Target, a bacterial PIN domain nuclease: MPQKRLGKYMPQKLKVYLDTSVPNAYFDQKDKTRKQITRDFWLKIRRSQIFISDLVIKEISATNNKKLRNKLLRLVKEFKILSTVDRKITKLAKEYVRRKIIPAKYLEDAIHIGVATVNHIDVLVSWNFEHIVKLKTKKEVNTTNLSLGYDELEIIEPAVF

Starting binder, a 71-residue minibinder: DDEEKEALKYIYKLAESGDPEIRNLAEMLEGILEKFRKEAEEDGEDDEEAKEDFKVFLELFIKILESQLKQ

PIN domains are nucleases that typically cut RNA. All structures and outcomes here are computed; no binding has been tested in the laboratory.

The target's site combines two kinds of surface. Ile57, Leu73, Val76, Ile81 and Val85 offer greasy patches, while Lys58, Lys66, Arg69, Arg74, Lys77 and Arg87 supply positive charge. Ser61, Asn70 and Ser83 add polar groups.

The binder meets this site with its second and third helices. On helix 2, Leu25 lies against the target's Val85, Met28 against Lys58, and Ile32 and Phe36 against Ser61, with Phe36 also reaching Arg69 and Leu73. Farther along, Glu39 and Asp43 pair with the target's basic residues. On helix 3, Asp53 meets Asn70 and Arg74, Val56, Phe57 and Leu60 cover Leu73 and its neighbors, and Lys63, Ile64 and Gln68 continue toward Ile81, Ser83 and Val85.

Each variant below is made from the running best and compared with it. The running best is, at first, the starting binder.

## Variant 1: position 63

Problem. The change is arginine in place of Lys63, on the binder's helix 3. Lys63 hydrogen-bonds to the backbone of the target's Lys77 and rests against Ile81. What does the longer basic side chain do?

Solution. Predicted affinity is about unchanged, so Lys63 stays in the running best. Arginine keeps the bond to Lys77's backbone and adds one to Phe79's, but gives up the contact with Ile81. The gain and the loss probably offset each other.

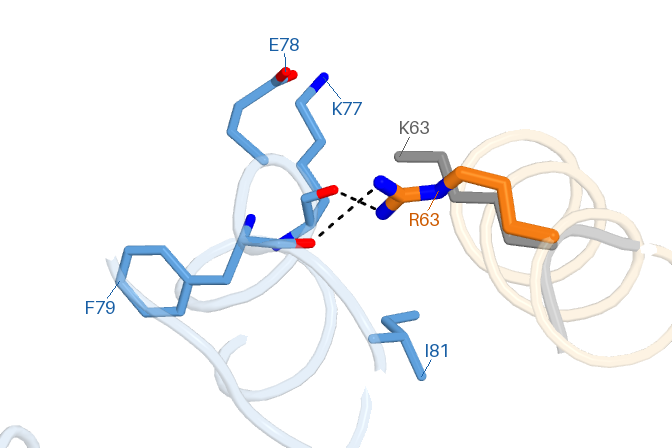
Arginine in place of Lys63, with the old side chain in gray, the new one in orange and the target's Lys77, Glu78, Phe79 and Ile81 in blue. Here and below, any dashes link polar atoms that lie close in one sampled model; the text counts only contacts that most of the models share.

## Variant 2: position 22

Problem. Valine takes the place of Ile22, near the start of the binder's helix 2. Ile22 only grazes the target's Val85. Does trimming one carbon matter?

Solution. This variant ranks higher than the starting binder, and valine is carried forward. The contact itself looks the same, a light touch on Val85, so the interface doesn't explain the gain. An effect within the binder is possible, but nothing here shows it.

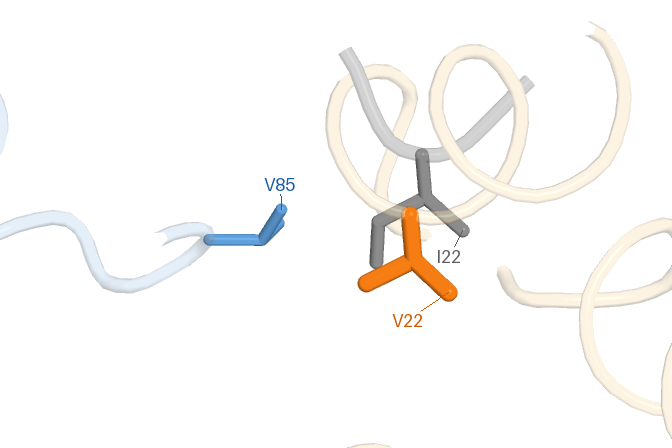
Valine in place of Ile22, near the target's Val85.

## Variant 3: position 39

Problem. Consider tryptophan in place of Glu39, on helix 2. Glu39 forms a salt bridge with the target's Arg69 and lies along Lys66. How does a large aromatic ring fare here?

Solution. The modelled interaction gets much weaker, and Glu39 is kept. The model finds no reliable placement for the binder, so no new contacts can be read. A likely reason is that tryptophan carries no negative charge to offer two basic neighbors.

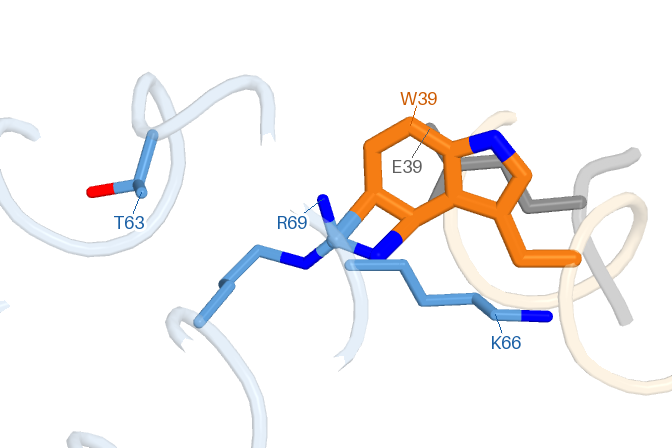
Tryptophan in place of Glu39, with the target's Thr63, Lys66 and Arg69.

## Variant 4: position 20

Problem. Lysine replaces Pro20, at the beginning of helix 2. Pro20 has no lasting contact with the target. Can a change here affect binding at all?

Solution. It is predicted to impair binding severely, and Pro20 stays. Lysine touches nothing on the target either, yet contacts shift elsewhere. Glu21 now meets Val85, Leu25 meets Asp54, and Lys63 bonds to Phe79's backbone, while Val56 loses Lys77, Ile64 loses Asp54 and Gln68 loses Val85. Proline suits the first turn of a helix, so its loss may disturb the binder's own fold, though the contacts can't confirm that.

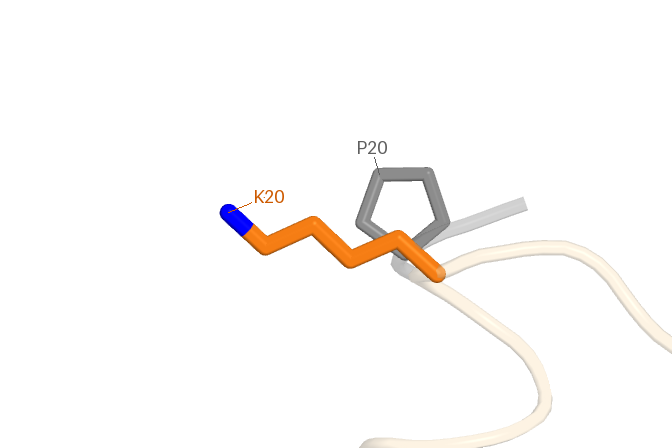
Lysine in place of Pro20, with the old binder laid onto the new pose and no target residue close enough to be drawn.

## Variant 5: positions 36, 39 and 43

Problem. Three changes on helix 2 come together: leucine in place of Phe36, methionine in place of Glu39 and asparagine in place of Asp43. Phe36 covers the target's Ser61, Arg69 and Leu73, Glu39 pairs with Arg69 beside Lys66, and Asp43 pairs with Lys66. What follows?

Solution. The modelled interface deteriorates sharply, and all three old residues remain. None of the new side chains has a trustworthy position. The set removes two negative charges facing basic residues as well as an aromatic ring, which plausibly accounts for the fall, but the shares can't be separated.

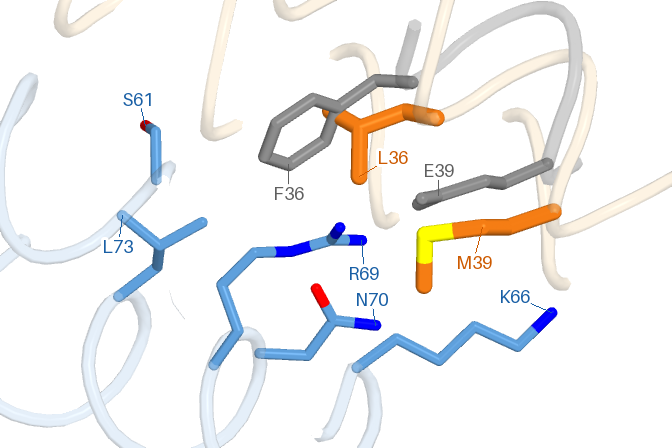
Leucine in place of Phe36 and methionine in place of Glu39, with the variant laid onto the earlier design's pose and the target's Ser61, Lys66, Arg69, Asn70 and Leu73.

## Variant 6: position 53

Problem. Tryptophan stands in for Asp53, near the start of helix 3. Asp53 hydrogen-bonds to the target's Asn70 and forms a salt bridge with Arg74. Is broad aromatic contact a fair exchange?

Solution. The variant ranks far lower, so Asp53 is retained. Tryptophan does lie against Arg69 and Asn70, but the hydrogen bond and the salt bridge are gone, and Phe36 loses its contact with Leu73. The added surface probably doesn't make up for the missing charge.

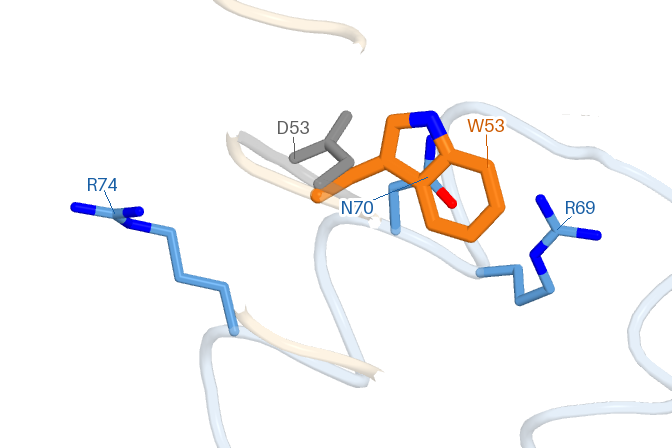
Tryptophan in place of Asp53, with the target's Arg69, Asn70 and Arg74.

## Variant 7: positions 28, 36 and 60

Problem. Glutamate replaces Met28, alanine replaces Phe36 and isoleucine replaces Leu60. Met28 rests on the target's Lys58, Phe36 covers Ser61, Arg69 and Leu73, and Leu60, on helix 3, sits against Leu73 and Lys77. What is the combined result?

Solution. Predicted affinity decreases, and none of the three is adopted. Glu28 forms a salt bridge with Lys58, Ile60 adds Ile57 to its contacts, and Gln68 gains a bond to Val85's backbone. Against that, Ala36 reaches nothing lasting and Lys35 loses its bond to Ser61's backbone. The lost aromatic surface is a plausible cause, but this bundle alone can't prove it.

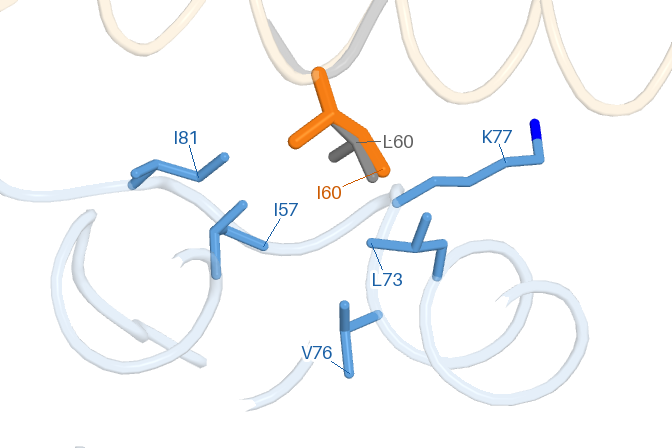
Isoleucine in place of Leu60, with the target's Ile57, Leu73, Val76, Lys77 and Ile81.

## Variant 8: position 71

Problem. The binder's last residue, Gln71, lies in a loop and brushes the target's Ser83 and Val85. The change is valine in its place. Does a small greasy end do as well?

Solution. It ranks lower, and Gln71 stays. Valine holds no lasting contact with the target. It is shorter than glutamine and its side chain can't hydrogen-bond, which may be why it does less beside Ser83.

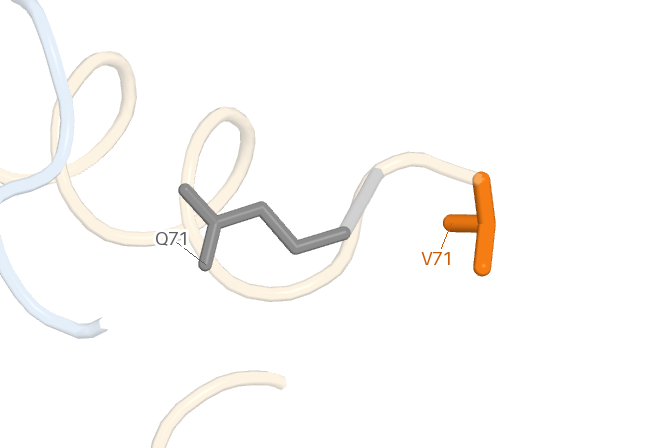
Valine in place of Gln71, with the old binder laid onto the new pose and no target residue close enough to be drawn.

## Variant 9: position 56

Problem. Threonine takes over from Val56, on helix 3. Val56 sits against the target's Leu73, Arg74 and Lys77. The two side chains are close in size, so what does the added hydroxyl do?

Solution. The change is predicted to impair binding, and Val56 is kept. Threonine retains only Lys77. Phe57 picks up Asn70 and Phe61 picks up Ile57, but Leu25 loses Val85, Leu60 loses Leu73 and Ile64 loses Asp54. A more polar side chain is probably less at home beside Leu73.

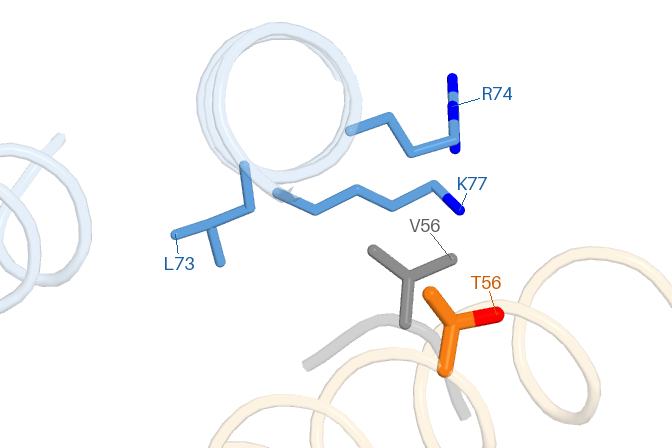
Threonine in place of Val56, with the target's Leu73, Arg74 and Lys77.

## Variant 10: position 35

Problem. Glutamine replaces Lys35, on helix 2. Lys35 hydrogen-bonds to the backbone of the target's Ser61, yet its positive charge lies close to that of Arg69. Which consideration weighs more?

Solution. The modelled interaction gets weaker, so Lys35 remains. Glutamine relieves the like-charge pairing but only skims Ser61 and Arg69, with no hydrogen bond. The lost bond seems to cost more than the relieved repulsion returns.

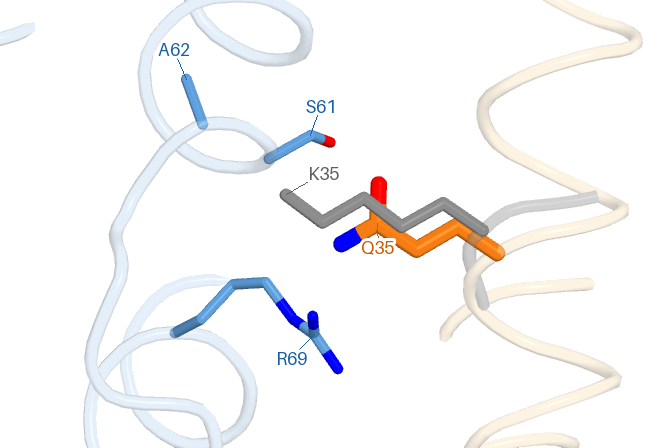
Glutamine in place of Lys35, with the target's Ser61, Ala62 and Arg69.

## Variant 11: position 36

Problem. Here alanine in place of Phe36 is the only change. The ring covers the target's Ser61, Arg69 and Leu73. What is it worth by itself?

Solution. The modelled interface deteriorates greatly, and Phe36 stays. Alanine makes no lasting contact, and Lys35 again loses its bond to Ser61's backbone. With nothing else altered, the drop belongs to this change, most likely because so much nonpolar surface disappears.

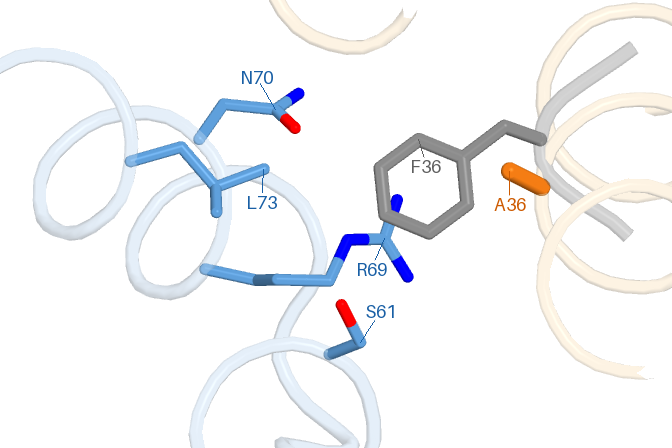
Alanine in place of Phe36, with the target's Ser61, Arg69, Asn70 and Leu73.

## Variant 12: position 28

Problem. Now glutamate in place of Met28 is tested singly. Met28, on helix 2, rests on the target's Lys58. How does an acid compare?

Solution. Predicted affinity increases, and Glu28 joins Val22 in the running best. Glutamate forms a salt bridge with Lys58. Opposite charge is a natural partner for lysine, and that probably outweighs methionine's greasy contact.

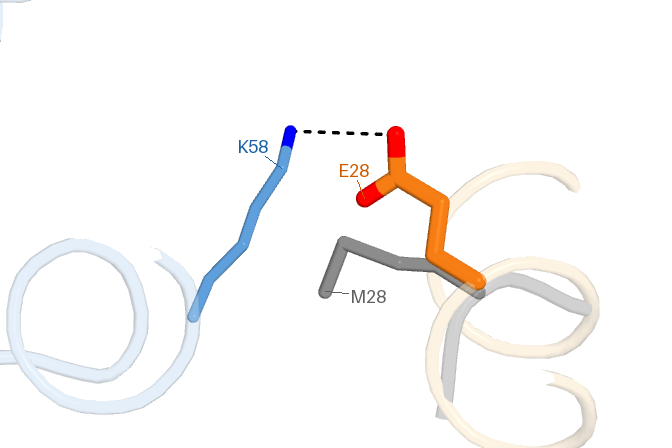
Glutamate in place of Met28, with the target's Lys58.

## Variant 13: position 60

Problem. Methionine replaces Leu60, on helix 3. Leu60 sits against the target's Leu73 and Lys77. What does a longer, more flexible side chain bring?

Solution. The variant ranks lower, and Leu60 is kept. Yet methionine touches more of the target, adding Ile57 and Val76, while Lys63 loses Ile81. The contact list doesn't account for the result. The cost of holding a flexible side chain still is one possibility.

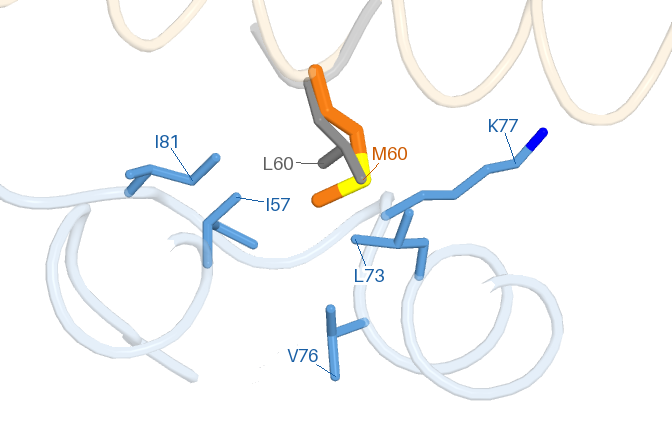
Methionine in place of Leu60, with the target's Ile57, Leu73, Val76, Lys77 and Ile81.

## Variant 14: position 52

Problem. Aspartate stands in for Glu52, at the start of helix 3. Glu52 lightly touches the target's Arg74. Does a shorter acid make a difference?

Solution. Predicted binding hardly moves, and Glu52 stays. Aspartate does form a salt bridge with Arg74. Since Asp53 already pairs with that arginine, a second acid may add little.

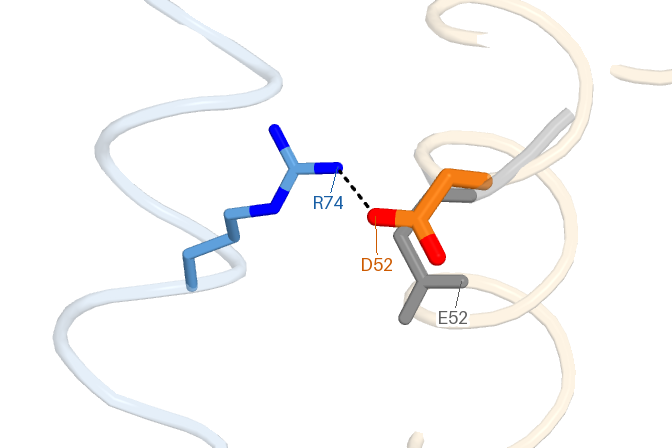
Aspartate in place of Glu52, with the target's Arg74.

## Variant 15: positions 27, 36 and 60

Problem. Three changes arrive at once: arginine in place of Glu27, alanine in place of Phe36 and isoleucine in place of Leu60. Glu27 has no lasting contact, Phe36 covers the target's Ser61, Arg69 and Leu73, and Leu60 meets Leu73 and Lys77. Where does this lead?

Solution. It is predicted to impair binding badly, and nothing is carried forward. Arg27 finds no steady partner, Ile60 adds Ile57, Ala36 touches nothing lasting, and Lys35 loses Ser61's backbone. The loss of Phe36, damaging by itself in variant 11, probably contributes heavily. The other two changes can't be judged from this set.

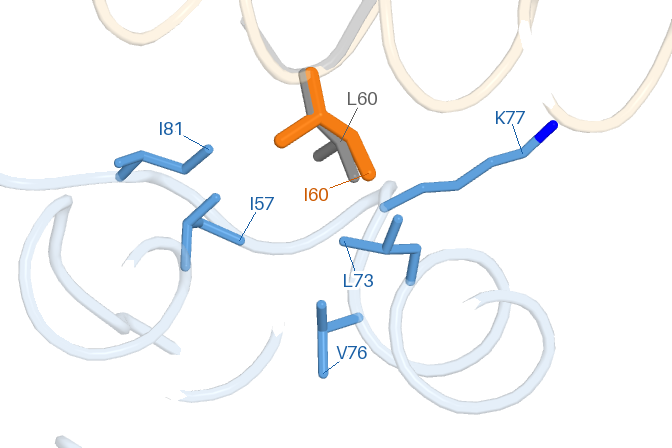
Isoleucine in place of Leu60, with the target's Ile57, Leu73, Val76, Lys77 and Ile81.

## Variant 16: positions 35, 39 and 71

Problem. Tyrosine replaces Lys35, histidine replaces Glu39 and phenylalanine replaces Gln71. Lys35 bonds to the backbone of the target's Ser61, Glu39 pairs with Arg69 beside Lys66, and Gln71 brushes Ser83, Val85 and Asp86. How do three aromatic rings do?

Solution. The modelled interaction becomes far weaker, and all three old residues stay. No dependable pose emerges for the new ones. Losing the negative charge of Glu39 near two basic residues is a likely contributor, though the changes can't be told apart.

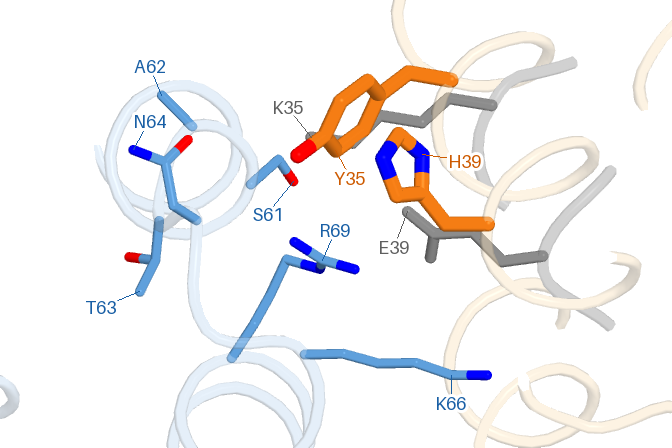
Tyrosine in place of Lys35 and histidine in place of Glu39, with the target's Ser61, Ala62, Thr63, Asn64, Lys66 and Arg69.

## Variant 17: position 53

Problem. Asparagine takes the place of Asp53, nearly the same shape without the charge. Asp53 hydrogen-bonds to the target's Asn70 and forms a salt bridge with Arg74. How much rests on that charge?

Solution. The variant ranks lower, and Asp53 remains. Asparagine still lies against Asn70, but the hydrogen bond and salt bridge are absent. Because size barely changes, the missing negative charge is the likeliest reason.

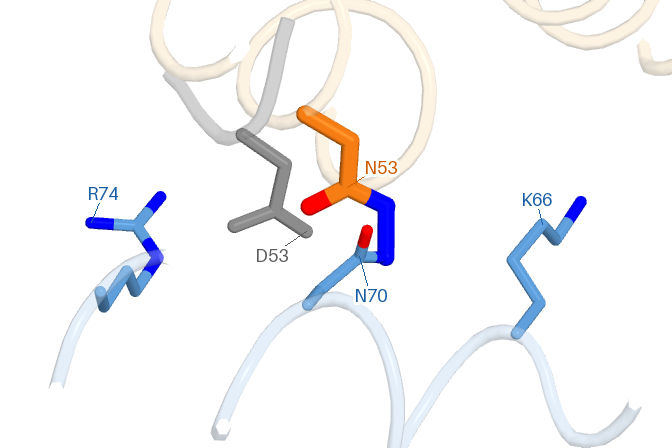
Asparagine in place of Asp53, with the target's Lys66, Asn70 and Arg74.

## Variant 18: position 39

Problem. Aspartate replaces Glu39, keeping the charge on a shorter side chain. Glu39 forms a salt bridge with the target's Arg69 and lies along Lys66. Does length matter?

Solution. The two rank about level, and the running best keeps Glu39. Aspartate preserves both the salt bridge and the contact with Lys66. Charge appears to matter more here than length.

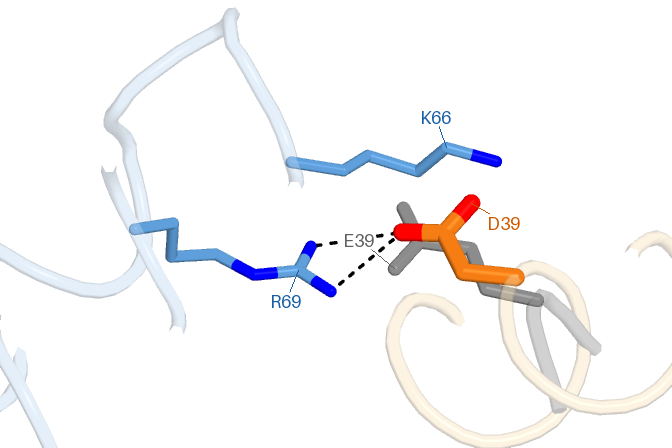
Aspartate in place of Glu39, with the target's Lys66 and Arg69.

## Variant 19: positions 21, 32 and 67

Problem. Methionine replaces both Glu21 and Ile32 on helix 2, and asparagine replaces Ser67 on helix 3. All three old residues touch the target only lightly: Glu21 at Val85 and Thr90, Ile32 at Ser61, and Ser67 at Ile81 and Ser83. What do the changes do together?

Solution. The modelled interface improves, and all three are carried forward. Met21 settles against Val85 and Arg87, Met32 rests more fully on Ser61, and Asn67 hydrogen-bonds to Ile81's backbone. Larger side chains probably turn grazing touches into real contacts, but the credit belongs to the set.

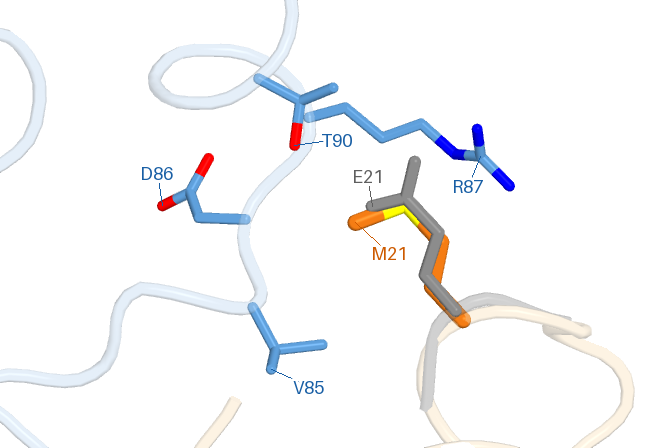
Methionine in place of Glu21, with the target's Val85, Asp86, Arg87 and Thr90.

## The final design

The overall best carries Met21, Val22, Glu28, Met32 and Asn67. It ranks far higher than the starting binder, and its modelled interface is a confident one.

Final binder: DDEEKEALKYIYKLAESGDPMVRNLAEELEGMLEKFRKEAEEDGEDDEEAKEDFKVFLELFIKILENQLKQ

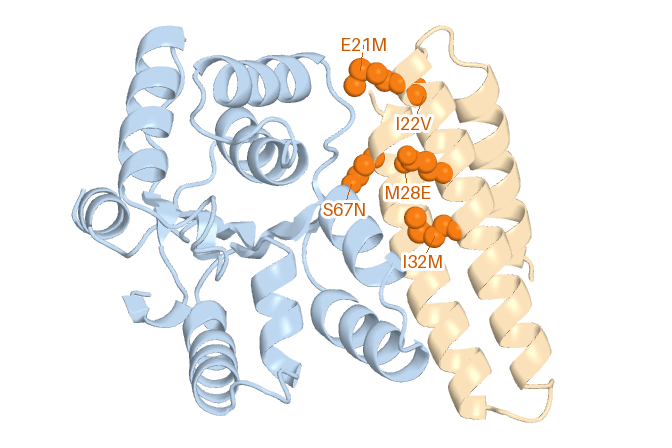
The whole final complex, with the target in pale blue, the binder in pale orange and the side chains that differ from the start as orange spheres.

## What this target wants from a binder

The predictions favor acids opposite the target's basic residues. Position 39 needs a negative charge near Lys66 and Arg69: aspartate serves about as well as glutamate, while tryptophan fails badly, as do the sets containing methionine or histidine. Position 53 favors aspartate, which meets Asn70 and Arg74; both asparagine and tryptophan rank lower. At position 28, glutamate facing Lys58 beats methionine. More acid is not always better, since a new salt bridge from position 52 to Arg74 changes little.

The greasy center wants well-fitted nonpolar side chains. Phe36 is the clearest case, as alanine alone costs a great deal. Val56 is preferred to threonine, and Leu60 to methionine, although that second preference isn't explained by contacts. Isoleucine at 60 was never tested by itself.

Hydrogen bonds to the target's backbone also count. Lys35 is favored over glutamine despite its closeness to Arg69, and at position 63 either lysine or arginine will do. At the rim, glutamine is preferred to valine at position 71. Methionine at 21 and 32 with asparagine at 67 helps as a group, with no single change proven.

What to avoid, on these predictions, is removing the acids at 39 and 53, shrinking Phe36, or putting lysine in place of Pro20. That last position, like the helpful valine at 22, is a reminder that residues with little or no target contact can still shift the predicted outcome.